# Tuning an antibody against an HI1506-related protein

The target is an HI1506-related protein from Pseudomonadota, possibly a single domain of it. Its modelled binding site combines a charged helix, an arginine-rich strand and nearby loops. The binder is an antibody Fv.

Target sequence: MATTLKIKGLRIVSRKEGFRRAGRAFGAEPVEIPLSDLKKAEIEALKDEPMLVVTETEIEPLKAAEPTKAG

Starting design: VH: EVKLVESGGGLVQPGGSLKLSCAASGITEETRSSSWVRQTPEKRLEWVAYISDDSSYIYYPDTVKGRFTISRDNAKNSLYLQMSSLRSEDTAMYYCARLLKSDQPGGKYIVWGAGTTVTVSS VL: DIQMTQSPSSLSASLGGKVTITCKASQDIYDNLAWYQHKPGKGPRLLIQYADILQPDIPSRFTGSGSGRDYSFSISNLEPEDIAIYYCLQDDSPATFGGGTQLEIK

The two are predicted to dock like this:
């Protein structure tokens, strides 16, 4: 396991393309959302929804000042 | 077959308290959220309490917030509603509902009880 | 919270006939609408989910349609067992019910 700073999030796939829940659209392409971007009610609505496959995951945070590495 | 049976309803005076219970039989152990919903004498359905599978999220509408407490005991497959400071407008048939995990992709498998009557009258 | 306006509040129809009930949401609900049947002495029964998806073991004479804010529910070939109160429910959190429609069969 690489030692990096990660935050908790949800990885979400919908069984129906274009399905909307908690103000967001989902489909076959996985969407990862930090828990910090969701209210508690939204997290519960997503987790409780049978149309969605929701997994807790760790994601690298989107940071405004993340350093850019020259290749 | 999963069945839900509510109990604990009855006649109570305003300001009184009741505790409702909802027992599940035919248990699968694959539950999601659970709720209490009431039907008023005017035949309106009102959502009065919601609890997540692990009790980490609980929601009440403003009409009952501070007076009703939902809880669950997953080991006993039971759901509870503690009602206090009861008012005449709380008179209703109270139903428990459980959302269960389904083998059908995207399917909602929700089970309801037949209800228990609460009458708040002086 | 999303308000659901259900019409009519009551209706009466003949056996074998067809009825239609409507629900209008106060904002787009993106097909997150269910239809329930409720009979005395029993718990509510889910008939249709996601606006038009008929639930298992529900007869095909029950149908749902609509999108956006405007949704409809119909029962064709009415039978005596269809006497009930019908409710729409928008089930994006927090869930809210329509006011109900009492169906009588004469």
């Amino acid at each position: 396991m690489a030692t990096t700073l990660k935050i908790k999030g949800l990885r979400i796939v919908s069984r129906k393309e274009g399905f909307r829940r908690a103000g967001r659209a989902f489909g076959a392409e996985p969407v990862e959302i930090p828990l910090s971007d969701l209210k508690k009610a939204e997290i519960e609505a997503l987790k409780d929804e049978p149309m969605l496959v929701v997994t807790e995951t760790e994601i690298e945070p989107l940071k405004a000042a993340e350093p850019t590495k020259a290749g | 077959e999963v069945k839900l049976v509510e109990s604990g309803g009855g006649l109570v005076q305003p300001g009184g308290s009741l505790k409702l219970s909802c027992a599940a039989s035919g248990i699968t152990e694959e539950t999601r959220s659970s709720s209490w919903v009431r039907q008023t004498p005017e035949k309106r359905l009102e959502w009065v309490a919601y609890i997540s599978d692990d009790s980490s999220y609980i929601y009440y509408p403003d009409t009952v917030k501070g007076r009703f407490t939902i809880s669950r005991d997953n080991a006993k497959n039971s759901l509870y509603l503690q009602m206090s400071s009861l008012r005449s407008e709380d008179t209703a048939m109270y139903y428990c509902a459980r959302l269960l995990k389904s083998d059908q992709p995207g399917g909602k498998y929700i089970v309801w009880g037949a209800g228990t009557t609460v009458t708040v009258s002086s | 919270d999303i308000q659901m306006t259900q019409s009519p509040s009551s209706l009466s129809a003949s056996l074998g006939g067809k009825v239609t009930i409507t629900c209008k949401a106060s904002q787009d609900i993106y097909d997150n609408l269910a239809w329930y049947q409720h009979k005395p002495g029993k718990g509510p029964r889910l008939l249709i989910q996601y606006a038009d998806i008929l639930q298992p073991d529900i007869p095909s004479r029950f149908t749902g349609s609509g999108s956006g804010r405007d949704y409809s529910f119909s029962i064709s070939n009415l039978e005596p067992e269809d006497i009930a109160i019908y409710y729409c429910l928008q089930d994006d959190s927090p869930a809210t019910f329509g006011g109900g429609t009492q169906l009588e069969i004469k």

Numbering runs sequentially along each chain. Binder residues carry a VH or VL label, and unlabelled residues are the target's. The helix presents K40, A41, E44, K47 and D48, the strand F19, R20 and R21, and the loops R15, E49, P50 and M51.

Every structure and outcome here comes from computational prediction, with nothing measured.

## Design 1: VH S33->G / VH Y57->T

VH S33 hydrogen-bonds to D48, while VH Y57 rests against K40, A41 and E44. Is shrinking both harmful or helpful to the complex?

Result: Very harmful, the prediction says. No reliable pose emerges, perhaps because both substitutions remove support from the helix.

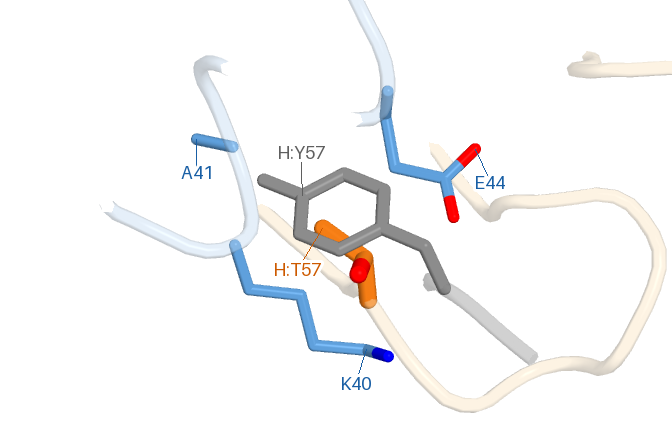
VH Y57->T beside K40, A41 and E44, with the old side chain gray, the new one orange and target residues blue. In every panel, a dashed line is a polar contact in that particular model; only those that persist from model to model count as bonds in the text.

## Design 2: VH K108->H / VL Y50->M

VH K108 contacts P50. VL Y50 nestles among F19, E49 and M51, hydrogen-bonding to E49. Do these substitutions make a better or a worse binder?

Result: A far worse predicted binder, with no dependable pose. Methionine lacks tyrosine's ring and hydroxyl, which may contribute.

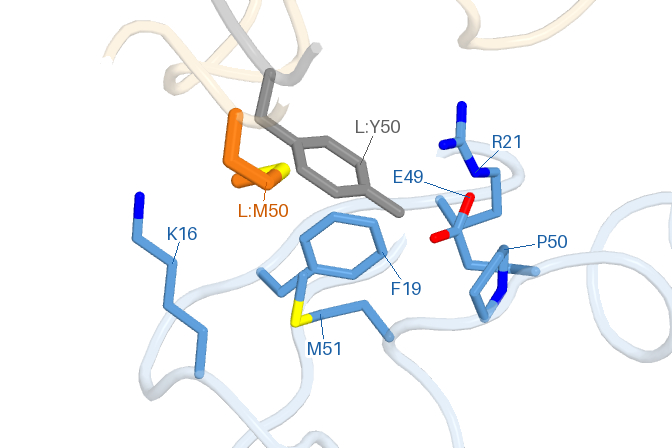
VL Y50->M near F19, E49 and M51.

## Design 3: VH Y50->D / VL D92->W

VH Y50 hydrogen-bonds to E44 and D48, and VL D92 to the backbone of A22. Would replacing them compromise the hold?

Result: Yes, severely, in the model. The pose is uncertain, but an aspartate facing two acidic residues could be repelled.

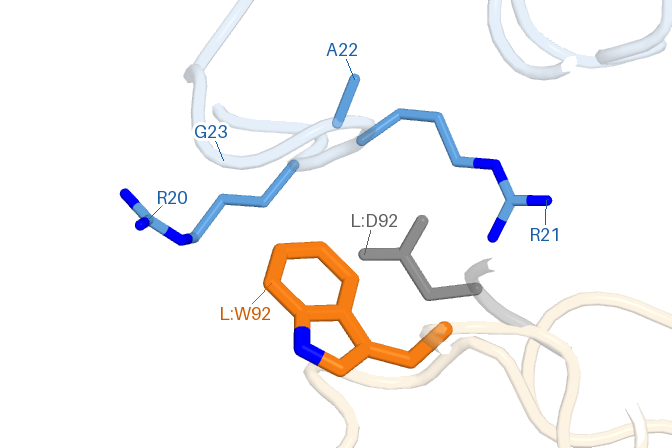
VL D92->W near R20, R21 and A22.

## Design 4: VH Y57->N / VH L99->R

VH Y57 lies along the helix, and VH L99 grazes D48. Does this pair hurt or help?

Result: It is predicted to hurt. No trustworthy pose shows why, though lost aromatic packing or crowding by arginine could be responsible.

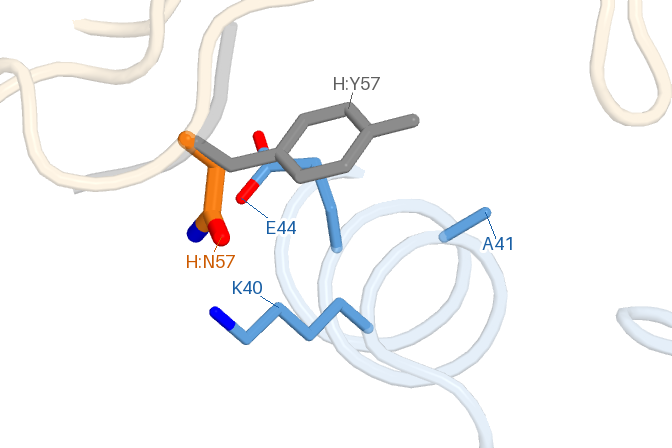
VH Y57->N laid onto the earlier pose, beside K40, A41 and E44.

## Design 5: VH T31->V / VH R32->N

In CDR-H1, VH T31 has no stable contact, and VH R32 skims K47 through P50. Is the binder better or worse with these substitutions?

Result: Better, as computed, making this the best design so far. VH V31 makes no steady contact, and VH N32 only brushes K47. Elsewhere, VH S52 now meets E44 and VH L99 meets D48, although some hydrogen bonds to the helix disappear. The benefit may be indirect.

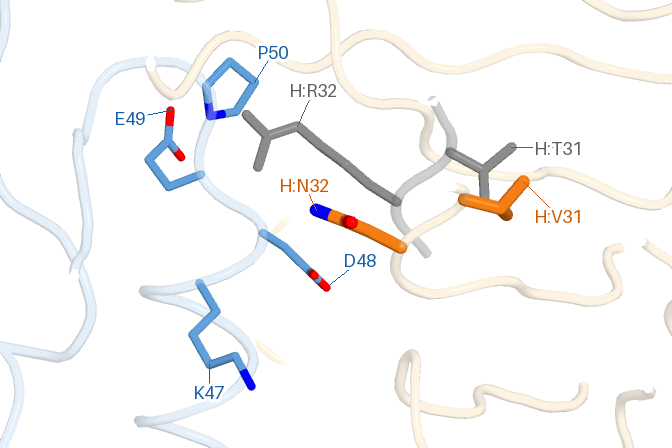
VH T31->V / VH R32->N near K47, D48, E49 and P50.

## Design 6: VH D53->E / VL Y50->F

VH D53 sits near the similarly charged E44. VL Y50 now hydrogen-bonds to E49 and the M51 backbone. Would these conservative substitutions loosen the hold?

Result: Yes, the predicted hold is far weaker. The pose shifts, putting VL F50 against R20, and VH E53 has no steady partner. The missing hydroxyl may have kept the ring in place.

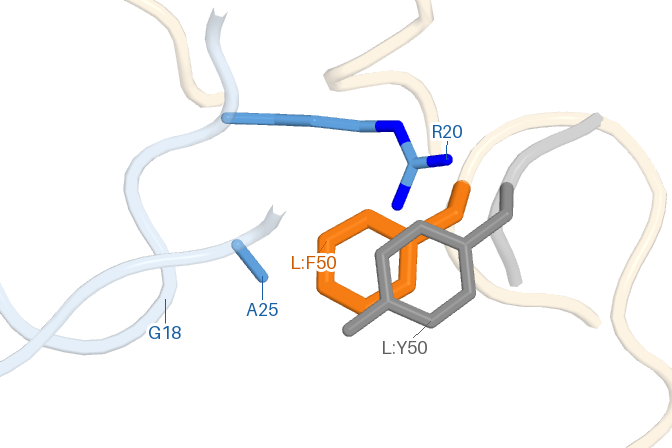
VL Y50->F near G18, R20 and A25, with the old binder laid onto the new pose.

## Design 7: VH G107->I / VH Y109->I

In CDR-H3, VH G107 grazes R15, and VH Y109 lacks a lasting contact. Are isoleucines here harmful or helpful?

Result: Very harmful in the model. VH I107 brushes P50, VH I109 finds no partner, and VH K108, between them, loses contacts with D48 and E49. The branched side chains may distort the loop.

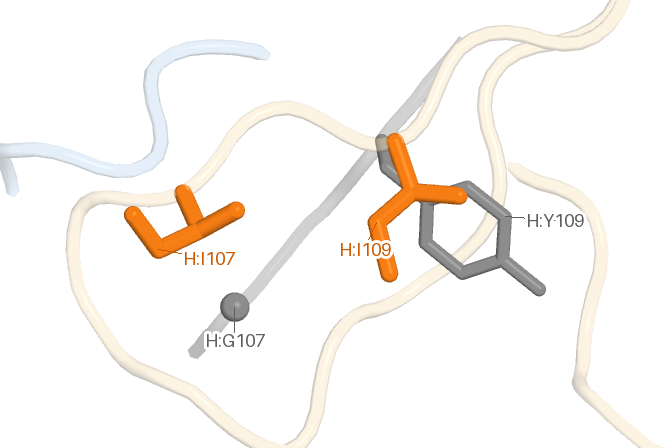
VH G107->I / VH Y109->I, with the old binder laid onto the new pose.

## Design 8: VH L99->Y / VL Y50->K

VH L99 leans on D48, and VL Y50 on F19, E49 and M51. Does this pair give a better or a worse binder?

Result: A much worse one, by prediction, with no credible pose. Lysine may be a poor stand-in for a flat ring, and the new tyrosine may crowd D48.

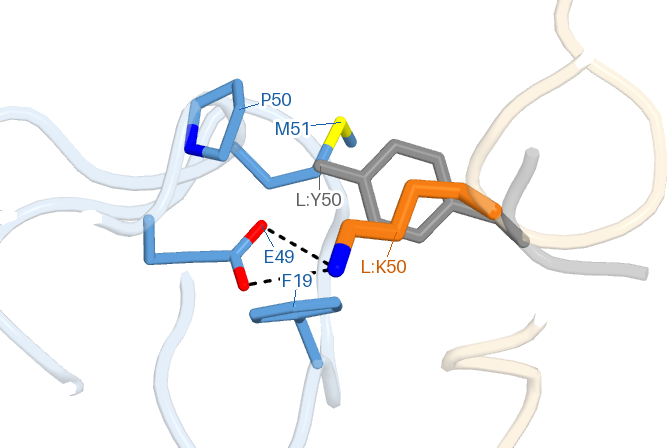
VL Y50->K near F19, E49, P50 and M51.

## Design 9: VH N32->R / VL N32->L

VH N32 brushes K47. VL N32 contacts R21 and hydrogen-bonds to the R20 backbone. Would replacing both compromise the hold?

Result: Unlikely; the modelled hold tightens, and this becomes the best design so far. VL L32 settles against F19 and R21, and VL D91 regains a backbone hydrogen bond to R21. The restored VH R32 sits near the likewise positive K47, so leucine's nonpolar packing seems the likelier explanation, though neither substitution is tested alone.

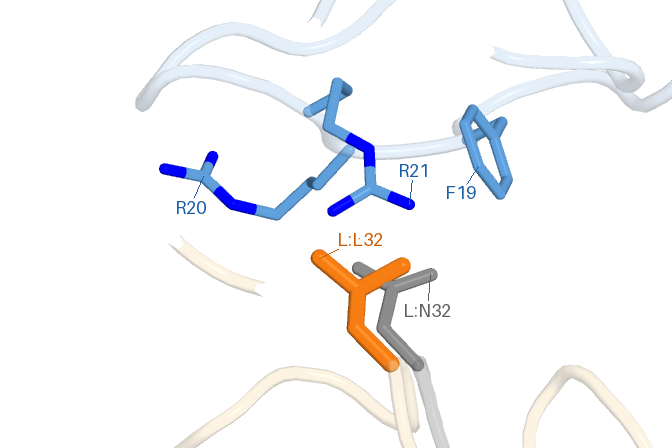
VL N32->L beside F19, R20 and R21.

## Design 10: VL I53->E / VL A95->Y

Neither residue touches the target consistently. Does changing them harm or help the complex?

Result: Neither; the prediction is roughly neutral. The new side chains also lack steady contacts, which probably explains it. The pair is not kept.

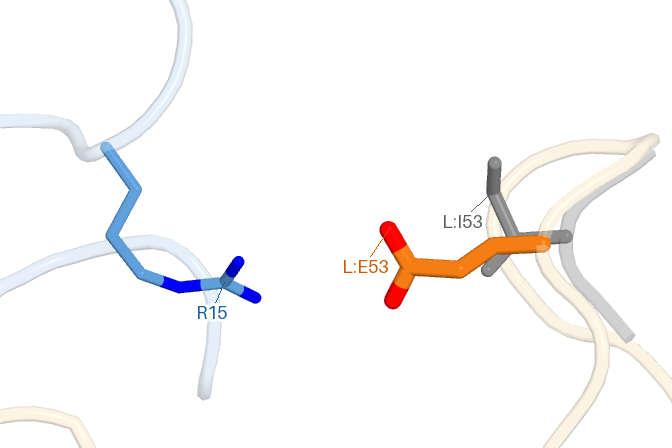
VL I53->E near R15.

## Design 11: VH S33->F / VL Y30->L

VH S33 hydrogen-bonds to D48, and VL Y30 lies against R20. Do nonpolar replacements make a better or a worse binder?

Result: A far worse computed binder. Its placement is unresolved, but phenylalanine cannot supply serine's side-chain hydrogen bond and may not fit.

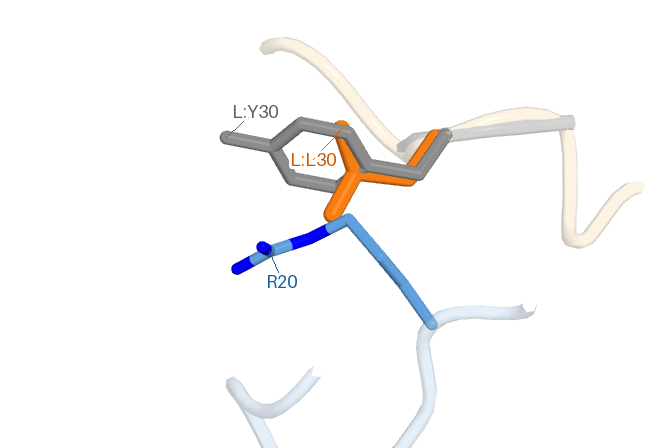
VL Y30->L laid onto the earlier pose, beside R20.

## Design 12: VH G106->A / VH K108->E / VL Y50->R

VH G106 grazes P50. VH K108 contacts D48 and P50 and hydrogen-bonds to the K47 and E49 backbones, while VL Y50 engages F19, E49 and M51. Would this trio weaken the hold?

Result: Yes, a large loss is predicted, with no reliable pose. Plausibly, D48 and E49 repel the glutamate, and arginine cannot reproduce tyrosine's fit.

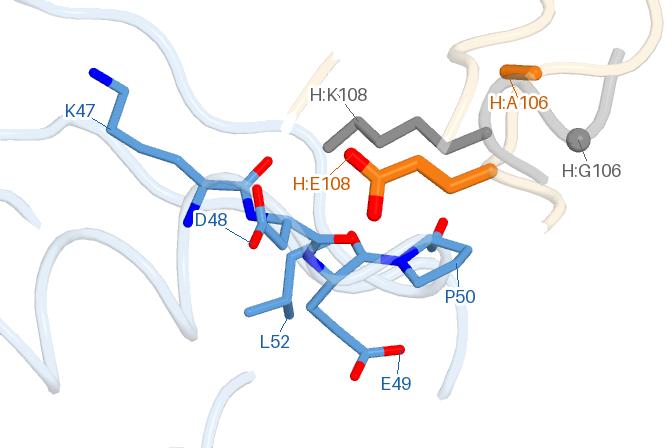
VH G106->A / VH K108->E laid onto the earlier pose, near K47, D48, E49 and P50.

## Design 13: VH Y50->F / VH Y57->G

VH Y50 touches E44 and hydrogen-bonds to D48, while VH Y57 covers K40, A41 and E44. Is trimming both harmful or helpful?

Result: Harmful, as modelled. VH F50 only skims E44 and D48. New hydrogen bonds link the VH G57 backbone to E44 and VH Y59 to the A41 backbone, but apparently do not compensate.

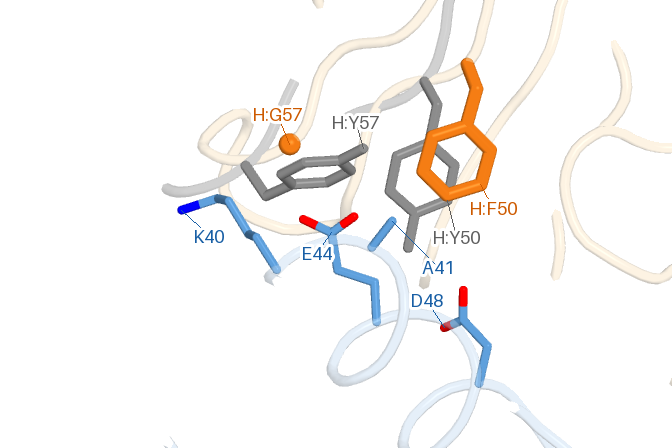
VH Y50->F / VH Y57->G beside K40, A41, E44 and D48.

## Design 14: VH E30->K / VH G107->L / VL A95->Y

None of these residues now has a steady target contact. Does replacing them make the binder better or worse?

Result: Better, by prediction, so this is the best design so far. Of the new side chains, only VH L107 reaches the target, brushing P50. However, VH R32 now contacts D48 and hydrogen-bonds to the K47 backbone, and VH S33 regains its backbone bond to D48. Extra positive charge may suit this acidic patch, but no single substitution can take the credit.

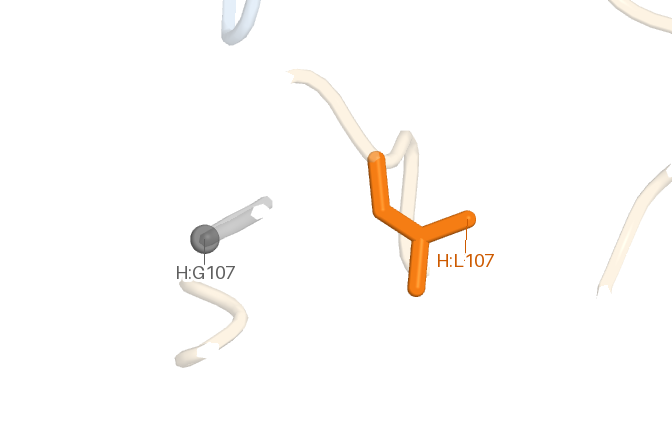
VH G107->L, with the old binder laid onto the new pose.

## Design 15: VH S33->I / VH L107->A

VH S33 grips D48 through backbone and side chain, while VH L107 brushes P50. Would this pair compromise the hold?

Result: Yes, the computed hold weakens greatly. VH A107 still brushes P50, but VH I33 meets D48 without hydrogen bonds, and VH Y50 loses its bonds to E44 and D48. Isoleucine's bulk may disturb the whole network.

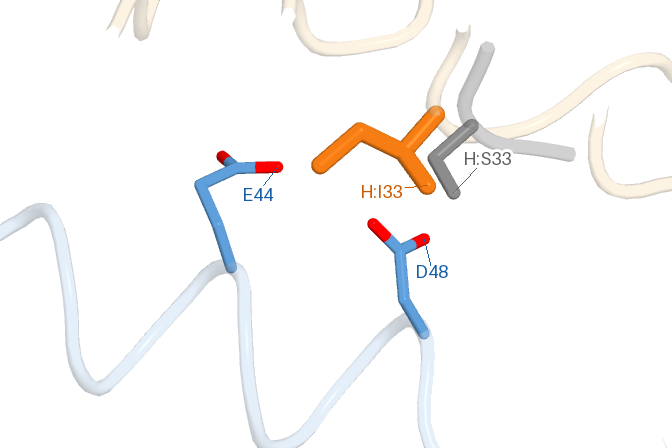
VH S33->I beside E44 and D48.

## Design 16: VH S52->K / VL D91->Q

VH S52 sits against E44, and VL D91 forms a salt bridge and a backbone hydrogen bond with R21. Do these substitutions hurt or help?

Result: They are predicted to hurt badly, leaving the pose uncertain. Glutamine cannot form the salt bridge, and lysine may be too long despite complementing E44's charge.

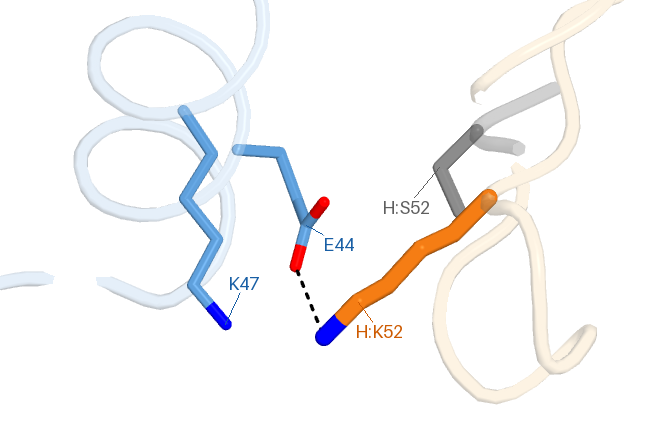
VH S52->K near E44 and K47.

## Design 17: VH S33->M / VH Y57->I

VH S33 bonds to D48, and VH Y57 spans K40, A41 and E44. Is the substituted binder better or worse?

Result: Far worse, in the model. VH I57 keeps the same partners, but VH M33 only grazes D48, and VH Y50 again loses its hydrogen bonds. The echo of design 15 suggests that the small serine matters.

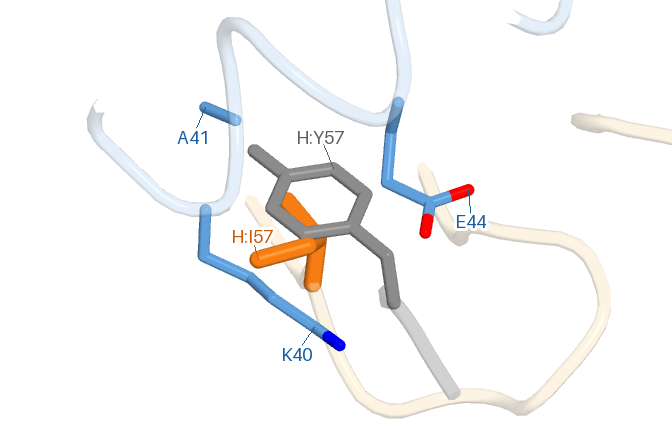
VH Y57->I beside K40, A41 and E44.

## Design 18: VH G106->P / VL L32->N

VH G106 lightly touches R15, P50 and M51, while VL L32 rests on F19 and R21. Would these substitutions loosen the hold?

Result: Yes, a much looser hold is predicted. VH P106 contacts R15 and M51, and VL N32 hydrogen-bonds to R21 and the R20 backbone, but VH Y50 lets go of E44. Lost leucine packing or a stiffer loop may outweigh the new contacts.

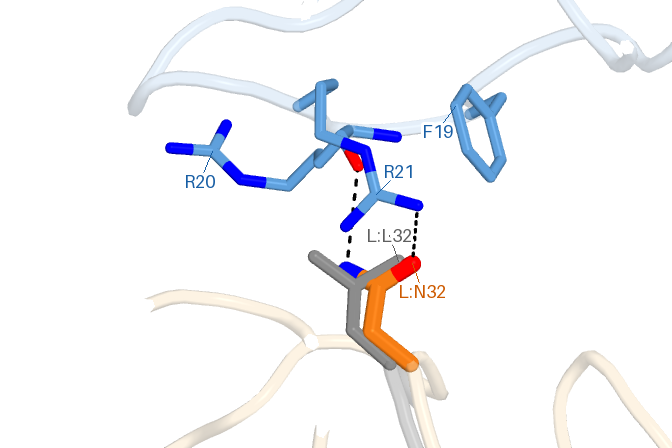
VL L32->N beside F19, R20 and R21.

## What this target wants from a binder

Design 14 is the overall best, predicted to bind far better than the start and with a confidently modelled interface. It carries VH E30->K / VH T31->V / VH G107->L / VL N32->L / VL A95->Y.

Final design: VH: EVKLVESGGGLVQPGGSLKLSCAASGITEKVRSSSWVRQTPEKRLEWVAYISDDSSYIYYPDTVKGRFTISRDNAKNSLYLQMSSLRSEDTAMYYCARLLKSDQPGLKYIVWGAGTTVTVSS VL: DIQMTQSPSSLSASLGGKVTITCKASQDIYDLLAWYQHKPGKGPRLLIQYADILQPDIPSRFTGSGSGRDYSFSISNLEPEDIAIYYCLQDDSPYTFGGGTQLEIK

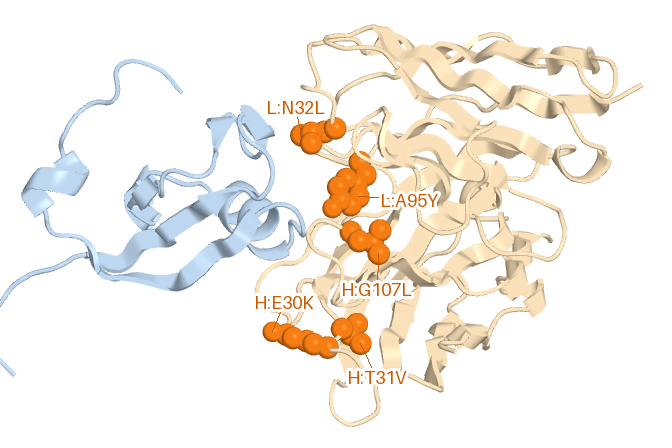
The final complex, with the target pale blue, the binder pale orange and side chains that differ from the start as orange spheres.

Because substitutions always come in groups, preferences at single positions are inferences. Along the helix, the predictions favor hydroxyl groups facing the acidic residues: a small serine at VH 33 for D48, and tyrosine at VH 50 for E44 and D48. VH R32, VH S52 and the ring of VH Y57 pack around them.

At the strand and loops, they favor tyrosine at VL 50, whose ring and hydroxyl together engage F19, E49 and M51. They also favor a nonpolar leucine at VL 32 against F19 and R21, and an aspartate at VL 91 to pair with R21. VL Y30 covers R20, while VH P105 and VH K108 meet R15 and P50, respectively.

The predictions argue against bulk at VH 33, acidic side chains facing E44, D48 or E49, and replacing the interface tyrosines, even with phenylalanine. The modelled gains come from keeping that core and adjusting the residues around it.